Antibody Fv variants against a bacterial nucleotidyl transferase domain protein

The target is a bacterial polymerase nucleotidyl transferase domain-containing protein.

Target (residues written without a prefix): MTNKEEILFYLRQFKKEKKERYSILRVGVFGSVARDDMTAESDIDVVVELGKADLFYLIGIKQELEEALHRKVDIIRYRNNMNAFLKQRIDKEAVYV

Starting Fv (H: for heavy, L: for light, each numbered sequentially): VH: QVQLVQSGAEVKKPGASVKVSCKASGYHFTSYSIHWVRQAPGQGLEWMGYISPSDGYAKYNEKFKGKATMTSDTSASTAYMELSSLRSDDTAVYYCARRSSNDFGFAYWGQGTTVTVSS VL: DIVMTQSPSTLSASVGDRVTITCKASQSIDDDLAWYQQKPGKAPKLLISDATSLQSGVPSRFSGSGSGTEFTLTISSLQPDDFATYFCQQDNFLSITFGQGTKLEIK

Co-folded model of the target and the binder:
């Protein structure tokens, strides 16, 4: 089972290794991982800020994270004009690496 | 606020064992591993390994495999390290430590537990 | 294992001096380096993470620099409270190693 600390450590290393590949500005977690209430069945909610808006980057990031963490990853691209409730939730609880 | 409080000092004879405790508070205990670090008298810091309370997985520095056993009790929010077959060169201060949430240094330390092994 | 080598082992300096301590890694560790201060009888205190990030409550006279294999901790104007032993630490999650320490003594 992967705990919050392990997820955050992997995301930090992923960001360092893949920053140019995927144009990553920031990456973090929100949802149950960020709130310390994840279970063995919880999905990992990941938020990214990208320097280039590219659907293939999002797909690539999601696939690499799922393969490494052996868990379903729900990936969201942060945008200033995104859904207001989701934005407020991410702004309140996200943990960035 | 995160706090790690360790059990008191121990004096042991060679061949005995000792179990050191590290009680955690101020955070969700299963979200972070507890690391153990030793410091022999007048010496530097040596990482010994960690226990992950979420699944009971322990990772050891190869040097301490067979010497140390790391466990936890989630209901008590407490990590333990047992040292077996004590020798005089096991005399040291043993610290428990936890990483910070977002910058991976050991931001939180127990006060240390002195274990003295003498005949 | 990644070996962390500090220099010097002991450093004597006066209040007000600029002090530099170095830490070398046996292989690249990017910026995965922390600096600690330890006073006698006390647990280590985290000063700097990620090679350069100053921890909250740590005086601004402390700074860190470097990446890859060579790192420095600098105290810009030494104060009496800075008497301590300083350790660097690498952390690749799988294993953790500390430098051997640098004892800073007031002359």
């Amino acid at each position: 089972m992967t705990n919050k600390e392990e997820i955050l450590f992997y995301l930090r290393q992923f960001k360092k290794e893949k920053k140019e590949r995927y144009s990553i500005l920031r990456v973090g977690v929100f949802g149950s991982v960020a709130r310390d209430d994840m279970t063995a069945e919880s999905d990992i909610d990941v938020v990214v800020e990208l320097g280039k808006a590219d659907l293939f980057y999002l797909i690539g990031i999601k696939q690499e994270l799922e393969e490494a963490l052996h868990r379903k990853v729900d990936i969201i691209r942060y945008r200033n004009n995104m859904n207001a409730f989701l934005k407020q939730r991410i702004d309140k609880e996200a943990v960035y690496v | 606020q995160v706090q790690l409080v360790q059990s008191g000092a121990e004096v042991k004879k060679p061949g005995a064992s000792v179990k050191v405790s590290c009680k955690a508070s101020g955070y969700h205990f299963t979200s972070y591993s507890i690391h153990w670090v030793r410091q022999a008298p007048g010496q530097g810091l040596e990482w010994m390994g960690y226990i992950s309370p979420s699944d009971g997985y322990a990772k050891y520095n190869e040097k301490f495999k067979g010497k140390a056993t790391m466990t936890s009790d989630t209901s008590a929010s407490t990590a333990y390290m047992e040292l077996s077959s004590l020798r005089s060169d096991d005399t040291a201060v043993y610290y428990c430590a936890r990483r910070s949430s977002n910058d991976f240094g050991f931001a939180y330390w127990g006060q240390g537990t002195t274990v003295t092994v003498s005949s | 294992d990644i070996v962390m080598t500090q220099s010097p082992s002991t450093l004597s300096a006066s209040v007000g001096d600029r002090v530099t301590i170095t830490c070398k890694a046996s292989q690249s560790i990017d910026d995965d380096l922390a600096w600690y201060q330890q006073k006698p009888g006390k647990a280590p205190k985290l000063l700097i993470s990620d090679a350069t990030s100053l921890q909250s409550g740590v005086p601004s006279r402390f700074s860190g620099s470097g990446s890859g294999t060579e790192f420095t901790l600098t105290i810009s104007s030494l104060q009496p409270d800075d008497f301590a032993t300083y350790f660097c630490q690498q952390d690749n999650f799988l294993s953790i190693t500390f430098g051997q320490g640098t004892k800073l003594e007031i002359k």

Every complex here is a computed model, and every binding outcome is a prediction rather than a measurement.

The first candidate is H:S33N in CDR-H1, where the serine hydrogen-bonds only to target E5. The way I see it, this is a predicted gain for binding, and it becomes the incumbent, the design that subsequent replacements build on. The asparagine keeps a backbone hydrogen bond with E5, packs against it, and adds hydrogen bonds to N3 and E6. Its longer amide, both donor and acceptor, probably reaches partners that a hydroxyl cannot.

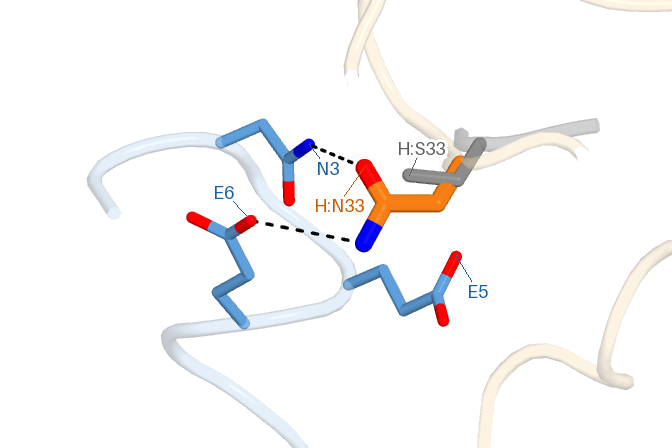
H:S33N beside N3, E5 and E6, with the old side chain gray, the new one orange and target residues blue. Only one of the repeated predictions is pictured each time, with dashes for its possible hydrogen bonds; the text follows the consensus of the predictions, so the two can differ.

H:N33A swaps that amide, with its links to N3, E5 and E6, for a methyl group. The modelled association deteriorates sharply, so asparagine stays. No reliable pose emerges, plausibly because alanine cannot support the hydrogen-bond network.

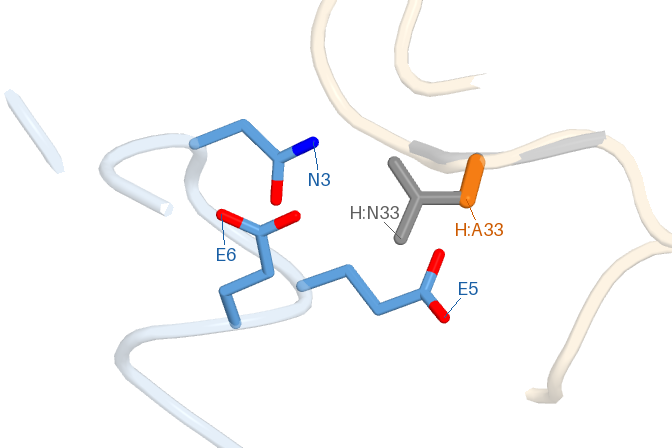
H:N33A laid onto the incumbent's pose, with target N3, E5 and E6.

H:S54T changes a CDR-H2 serine that grazes N3. The prediction is on par with the incumbent, which stays. Threonine lies against M1 and N3 and hydrogen-bonds to N3, but these extra contacts bring no evident benefit.

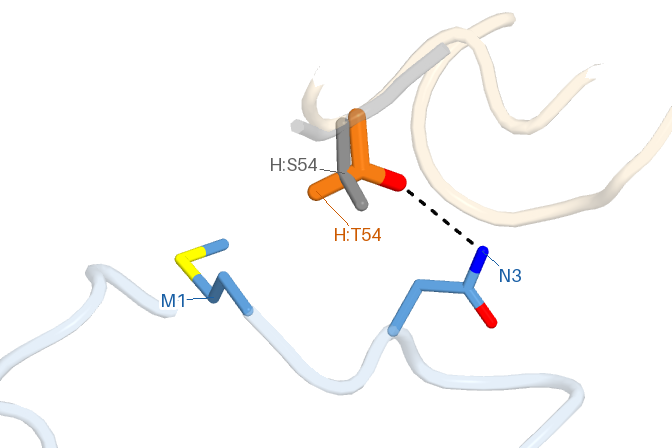
H:S54T with target M1 and N3.

L:I96F replaces a CDR-L3 isoleucine that has no consistent target contact. I read this as a predicted gain, and it is carried forward. The phenylalanine makes no steady contact in this model either, but H:D103 gains a salt bridge to R12 while H:R99 loses its bridge to E5. The ring may act indirectly, by adjusting how neighboring loops sit.

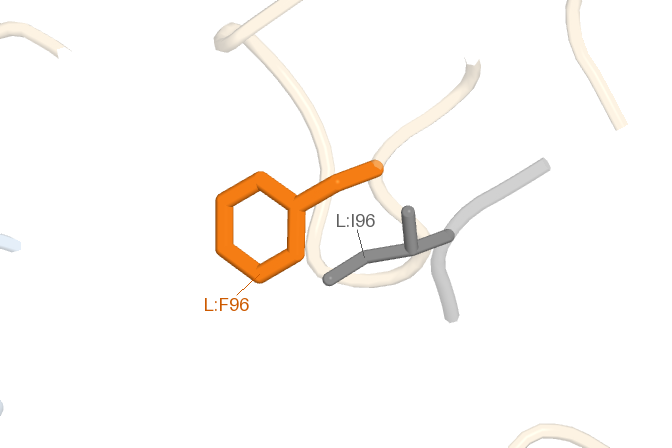
L:I96F, with no target residue close enough to be drawn.

L:D30S removes a CDR-L1 charge at the fringe of K16. The computed association seems to hold, and the aspartate stays. Serine is just as marginal against K16, suggesting that this charge contributes little.

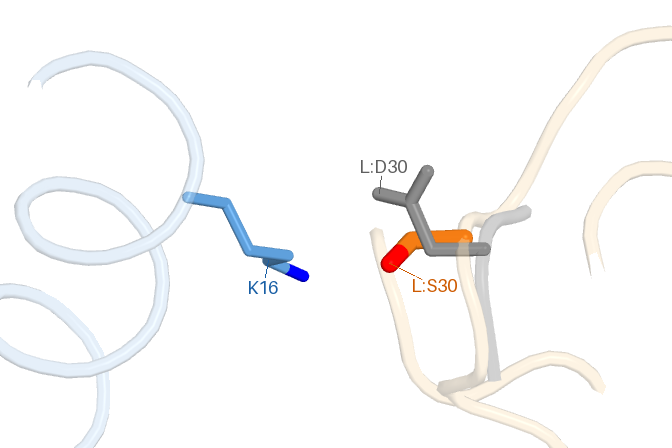
L:D30S with target K16.

H:S31R alters a CDR-H1 serine whose backbone hydrogen-bonds to the backbone of K4 and E5. The binder is predicted to be far looser than the incumbent and is dropped. It cannot be placed with confidence. Where two backbones approach this closely, there is probably little room for arginine.

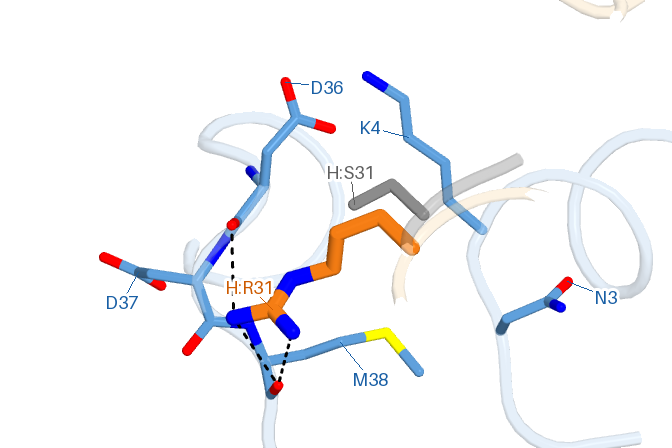
H:S31R with target N3, K4, D36, D37 and M38.

L:D91Q neutralizes a CDR-L3 aspartate that makes a salt bridge and a backbone hydrogen bond with R12. As I see it, this is a non-event for predicted binding, and the incumbent stands. Glutamine gives up both links and only brushes F9, while H:R99 regains its bridge to E5. That recovery, with H:D103 still paired to R12, may offset the loss.

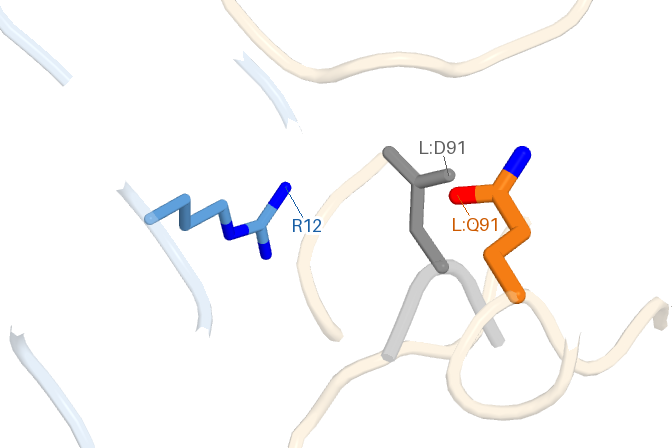
L:D91Q with target R12.

L:D32E + L:D91S changes the same aspartate along with one in CDR-L1 that bridges both R12 and K16. With this pair, the predicted association deteriorates badly, and neither replacement is kept. L:E32 holds only K16, L:S91 skims F9, and H:D103 also lets go of R12. Losing three salt bridges to one arginine is the likely cause, though the two replacements cannot be judged separately.

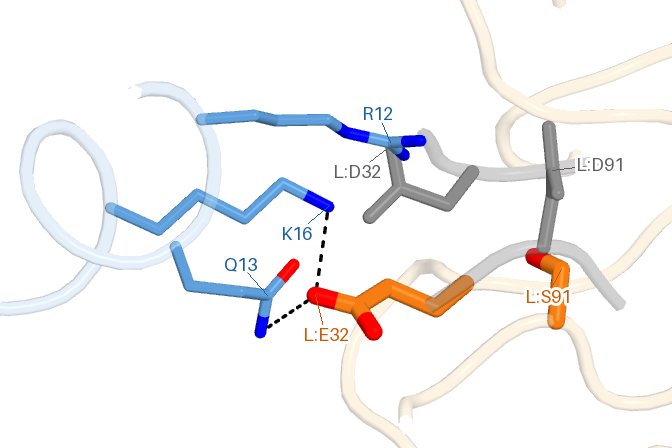
L:D32E + L:D91S with target R12, Q13 and K16.

H:N102V + L:F93Q replaces a CDR-H3 asparagine lying loosely by L8, V95, Y96 and V97, and a CDR-L3 phenylalanine now only grazing F9. The binder is predicted to be tighter and becomes the incumbent. Neither new residue makes a firm contact here, but H:F104 settles against L8, L:D30 meets K16, and H:R99 bridges E5, while H:D103 loses R12. The benefit looks indirect and could come from either replacement.

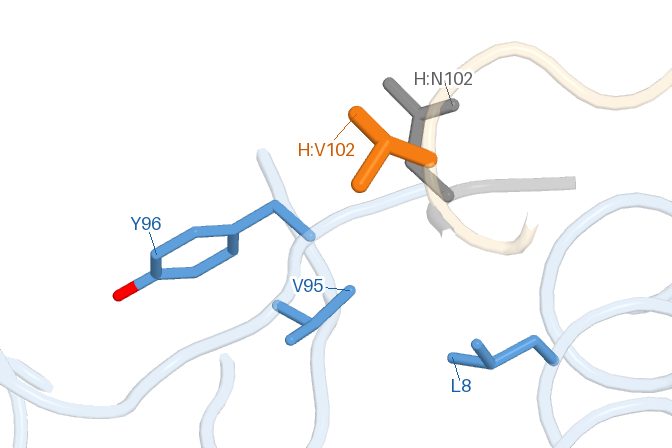
H:N102V with target L8, V95 and Y96.

H:S31E + L:D31W changes the serine that bonds to the K4 and E5 backbone, and now to D36, plus a CDR-L1 aspartate in light contact with K16. I count this as a predicted loss, so both are discarded. The glutamate keeps the backbone bonds but presses against D36 and M38 without the D36 hydrogen bond, and the tryptophan finds no stable partner. A larger, acidic residue beside D36 may be unwelcome, as may the removal of a negative charge near K16.

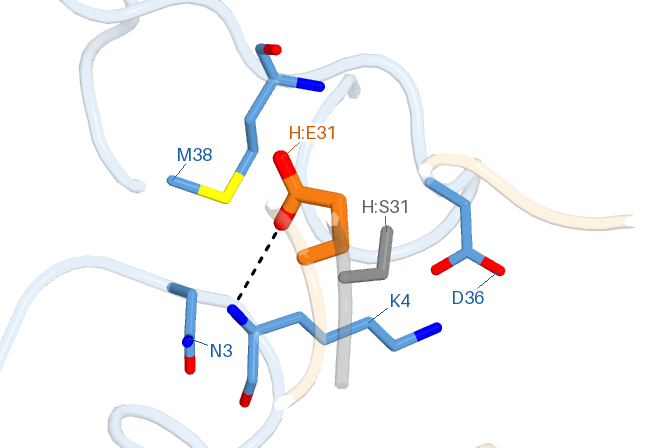
H:S31E with target N3, K4, D36 and M38.

H:Y32N + L:N92F alters two lightly engaged residues, a CDR-H1 tyrosine near N3, K4, E5 and D36 and a CDR-L3 asparagine near F9, R12 and Q13. The modelled association weakens, and the pair is set aside. H:N32 remains marginal, while L:F92 makes a backbone hydrogen bond with Q13. The contacts do not explain the decline.

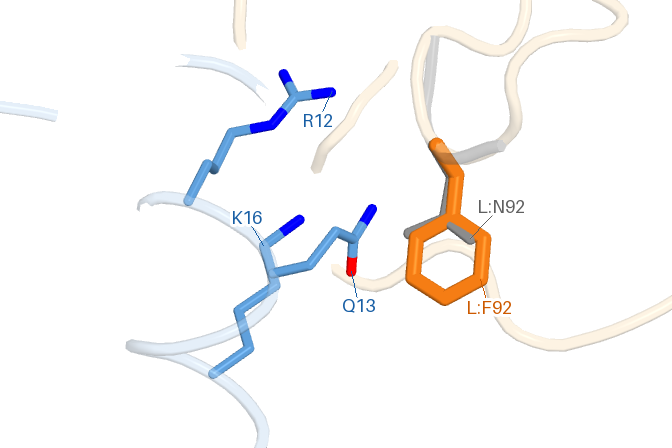
L:N92F with target R12, Q13 and K16.

H:S101E + L:S53K replaces a CDR-H3 serine that skims K4, L8 and V95, and a CDR-L2 serine with no regular target contact. Predicted binding is tighter than the incumbent's, and both are carried forward. The glutamate lies against K4 and V95 and forms a salt bridge with K4, despite the like charge of nearby D36. The lysine stays unengaged. The new bridge is the likeliest explanation, but no candidate isolates it.

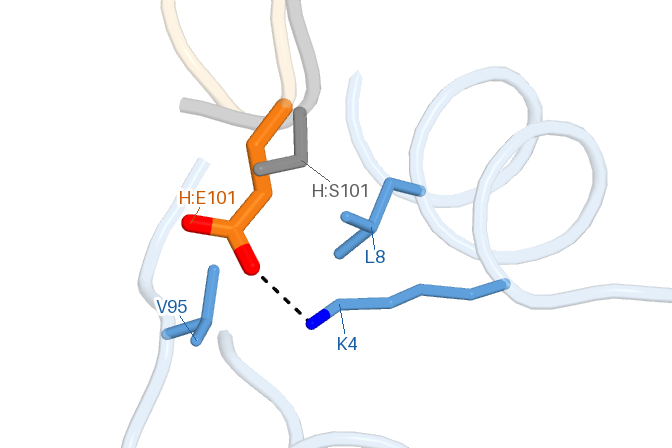
H:S101E with target K4, L8 and V95.

L:D91N turns the aspartate paired with R12 into a neutral amide of similar size. The way I see it, this is a large predicted loss, so the aspartate stays. Asparagine still hydrogen-bonds to R12, but the salt bridge goes, as do the contacts of H:H28 with D36 and H:S31 with K4. The charge may matter more now than when glutamine was tolerated, because H:D103 no longer helps hold R12.

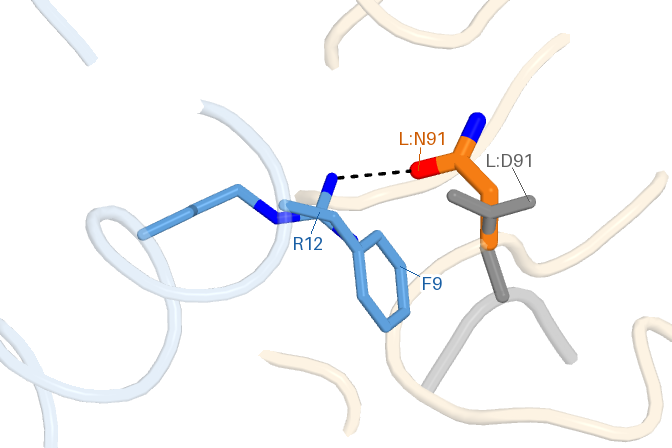
L:D91N with target F9 and R12.

H:S54I revisits the CDR-H2 serine, which now hydrogen-bonds to the backbone of M1. With isoleucine, the predicted association holds, and the incumbent is unchanged. Packing against N3 replaces the hydrogen bond. Together with the threonine result, this suggests a tolerant position.

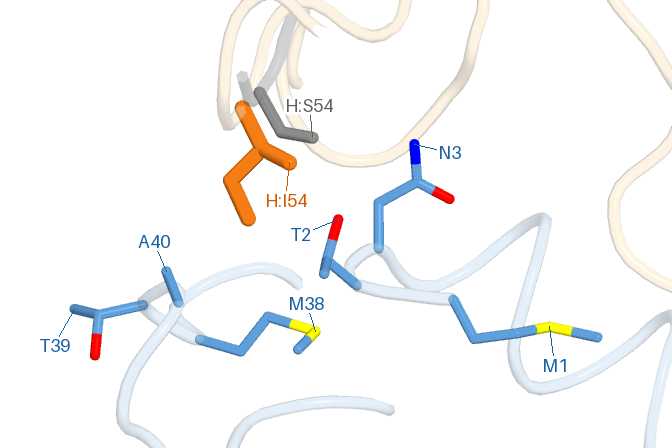
H:S54I with target M1, T2, N3, M38, T39 and A40.

L:D91Y puts an aromatic ring in place of the aspartate that bridges R12. The binder is expected to be much looser and is not kept. Tyrosine only brushes F9 and Q13, and the pose shifts, bringing H:Y50 to E6 while CDR-H1 loses contacts with K4 and D36. Added bulk probably compounds the missing charge.

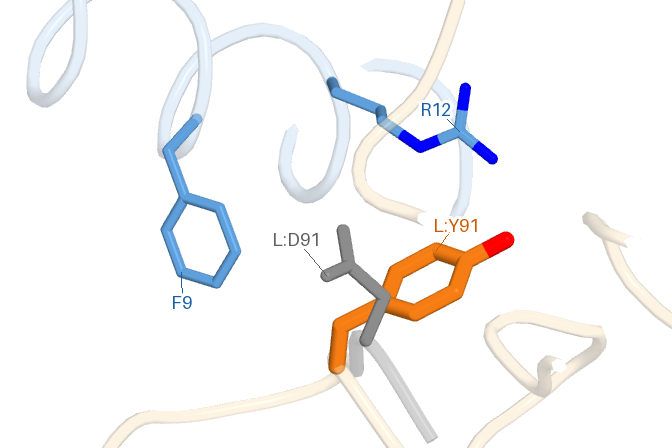
L:D91Y with target F9 and R12.

L:D91A + L:N92Y trims that same R12 partner and enlarges its neighbor, which sits lightly against F9, R12 and Q13. I read the prediction as a large loss, and the incumbent stays. There is no dependable pose to inspect. Removing the carboxylate is a plausible cause, though the tyrosine may contribute.

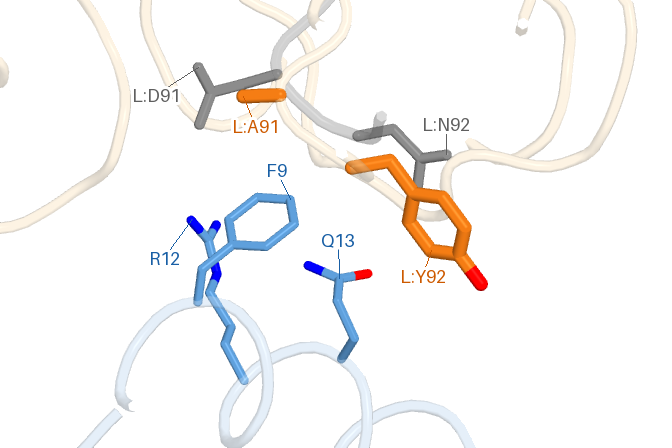
L:D91A + L:N92Y with target F9, R12 and Q13.

H:S31T adds a methyl to the serine that rests on K4, pairs with the K4 and E5 backbone, and hydrogen-bonds to D36. The computed association deteriorates, so serine stays. Threonine touches K4 and D36 but makes none of those hydrogen bonds, and the links from H:S52 to N3 and from H:R99 to the E5 charge also go. Even a small branch seems to disturb this close fit.

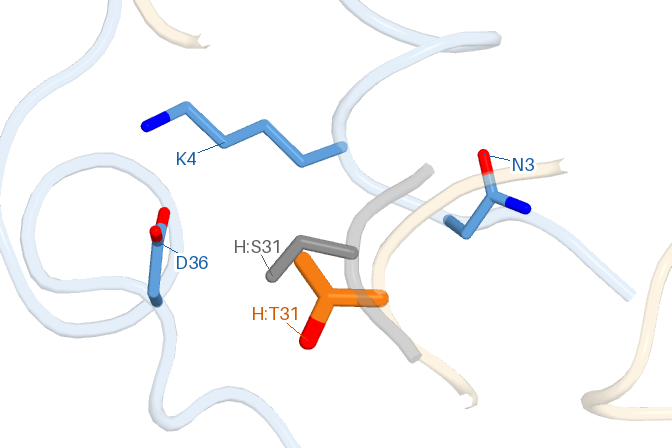
H:S31T with target N3, K4 and D36.

The best design of the series carries H:S33N + H:S101E + H:N102V + L:S53K + L:F93Q + L:I96F and is predicted to bind far better than the start, with a confidently modelled interface.

Its sequence: VH: QVQLVQSGAEVKKPGASVKVSCKASGYHFTSYNIHWVRQAPGQGLEWMGYISPSDGYAKYNEKFKGKATMTSDTSASTAYMELSSLRSDDTAVYYCARRSEVDFGFAYWGQGTTVTVSS VL: DIVMTQSPSTLSASVGDRVTITCKASQSIDDDLAWYQQKPGKAPKLLISDATKLQSGVPSRFSGSGSGTEFTLTISSLQPDDFATYFCQQDNQLSFTFGQGTKLEIK

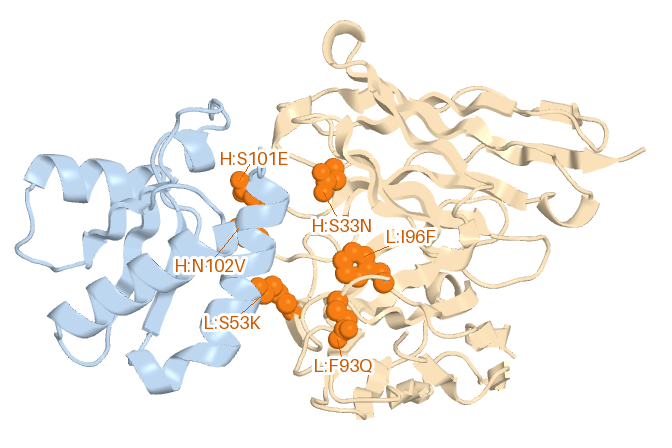
The whole final complex, with the target pale blue, the binder pale orange and side chains that differ from the start as orange spheres.

Around target N3 to E6, the predictions favor closely fitted polar residues: a small serine at H:31 to let the backbones pair, and asparagine at H:33 to reach N3, E5 and E6. In the best model, H:H35 and H:R99 also engage E5, and glutamate at H:101 pairs with K4. Further along the target's helix, H:F104 covers L8, F9, R12 and V97, with L:F96 now against F9 and H:V102 against V95.

At R12 and K16, the predictions favor a cluster of acids, with aspartates at L:32, L:50 and L:91 around R12 and those at L:31 and L:32 meeting K16. They argue against larger residues at H:31, alanine at H:33, and stripping R12 of its acidic partners, particularly L:D91 once H:D103 no longer helps. H:54 and L:30 tolerate the replacements tried, with no predicted gain.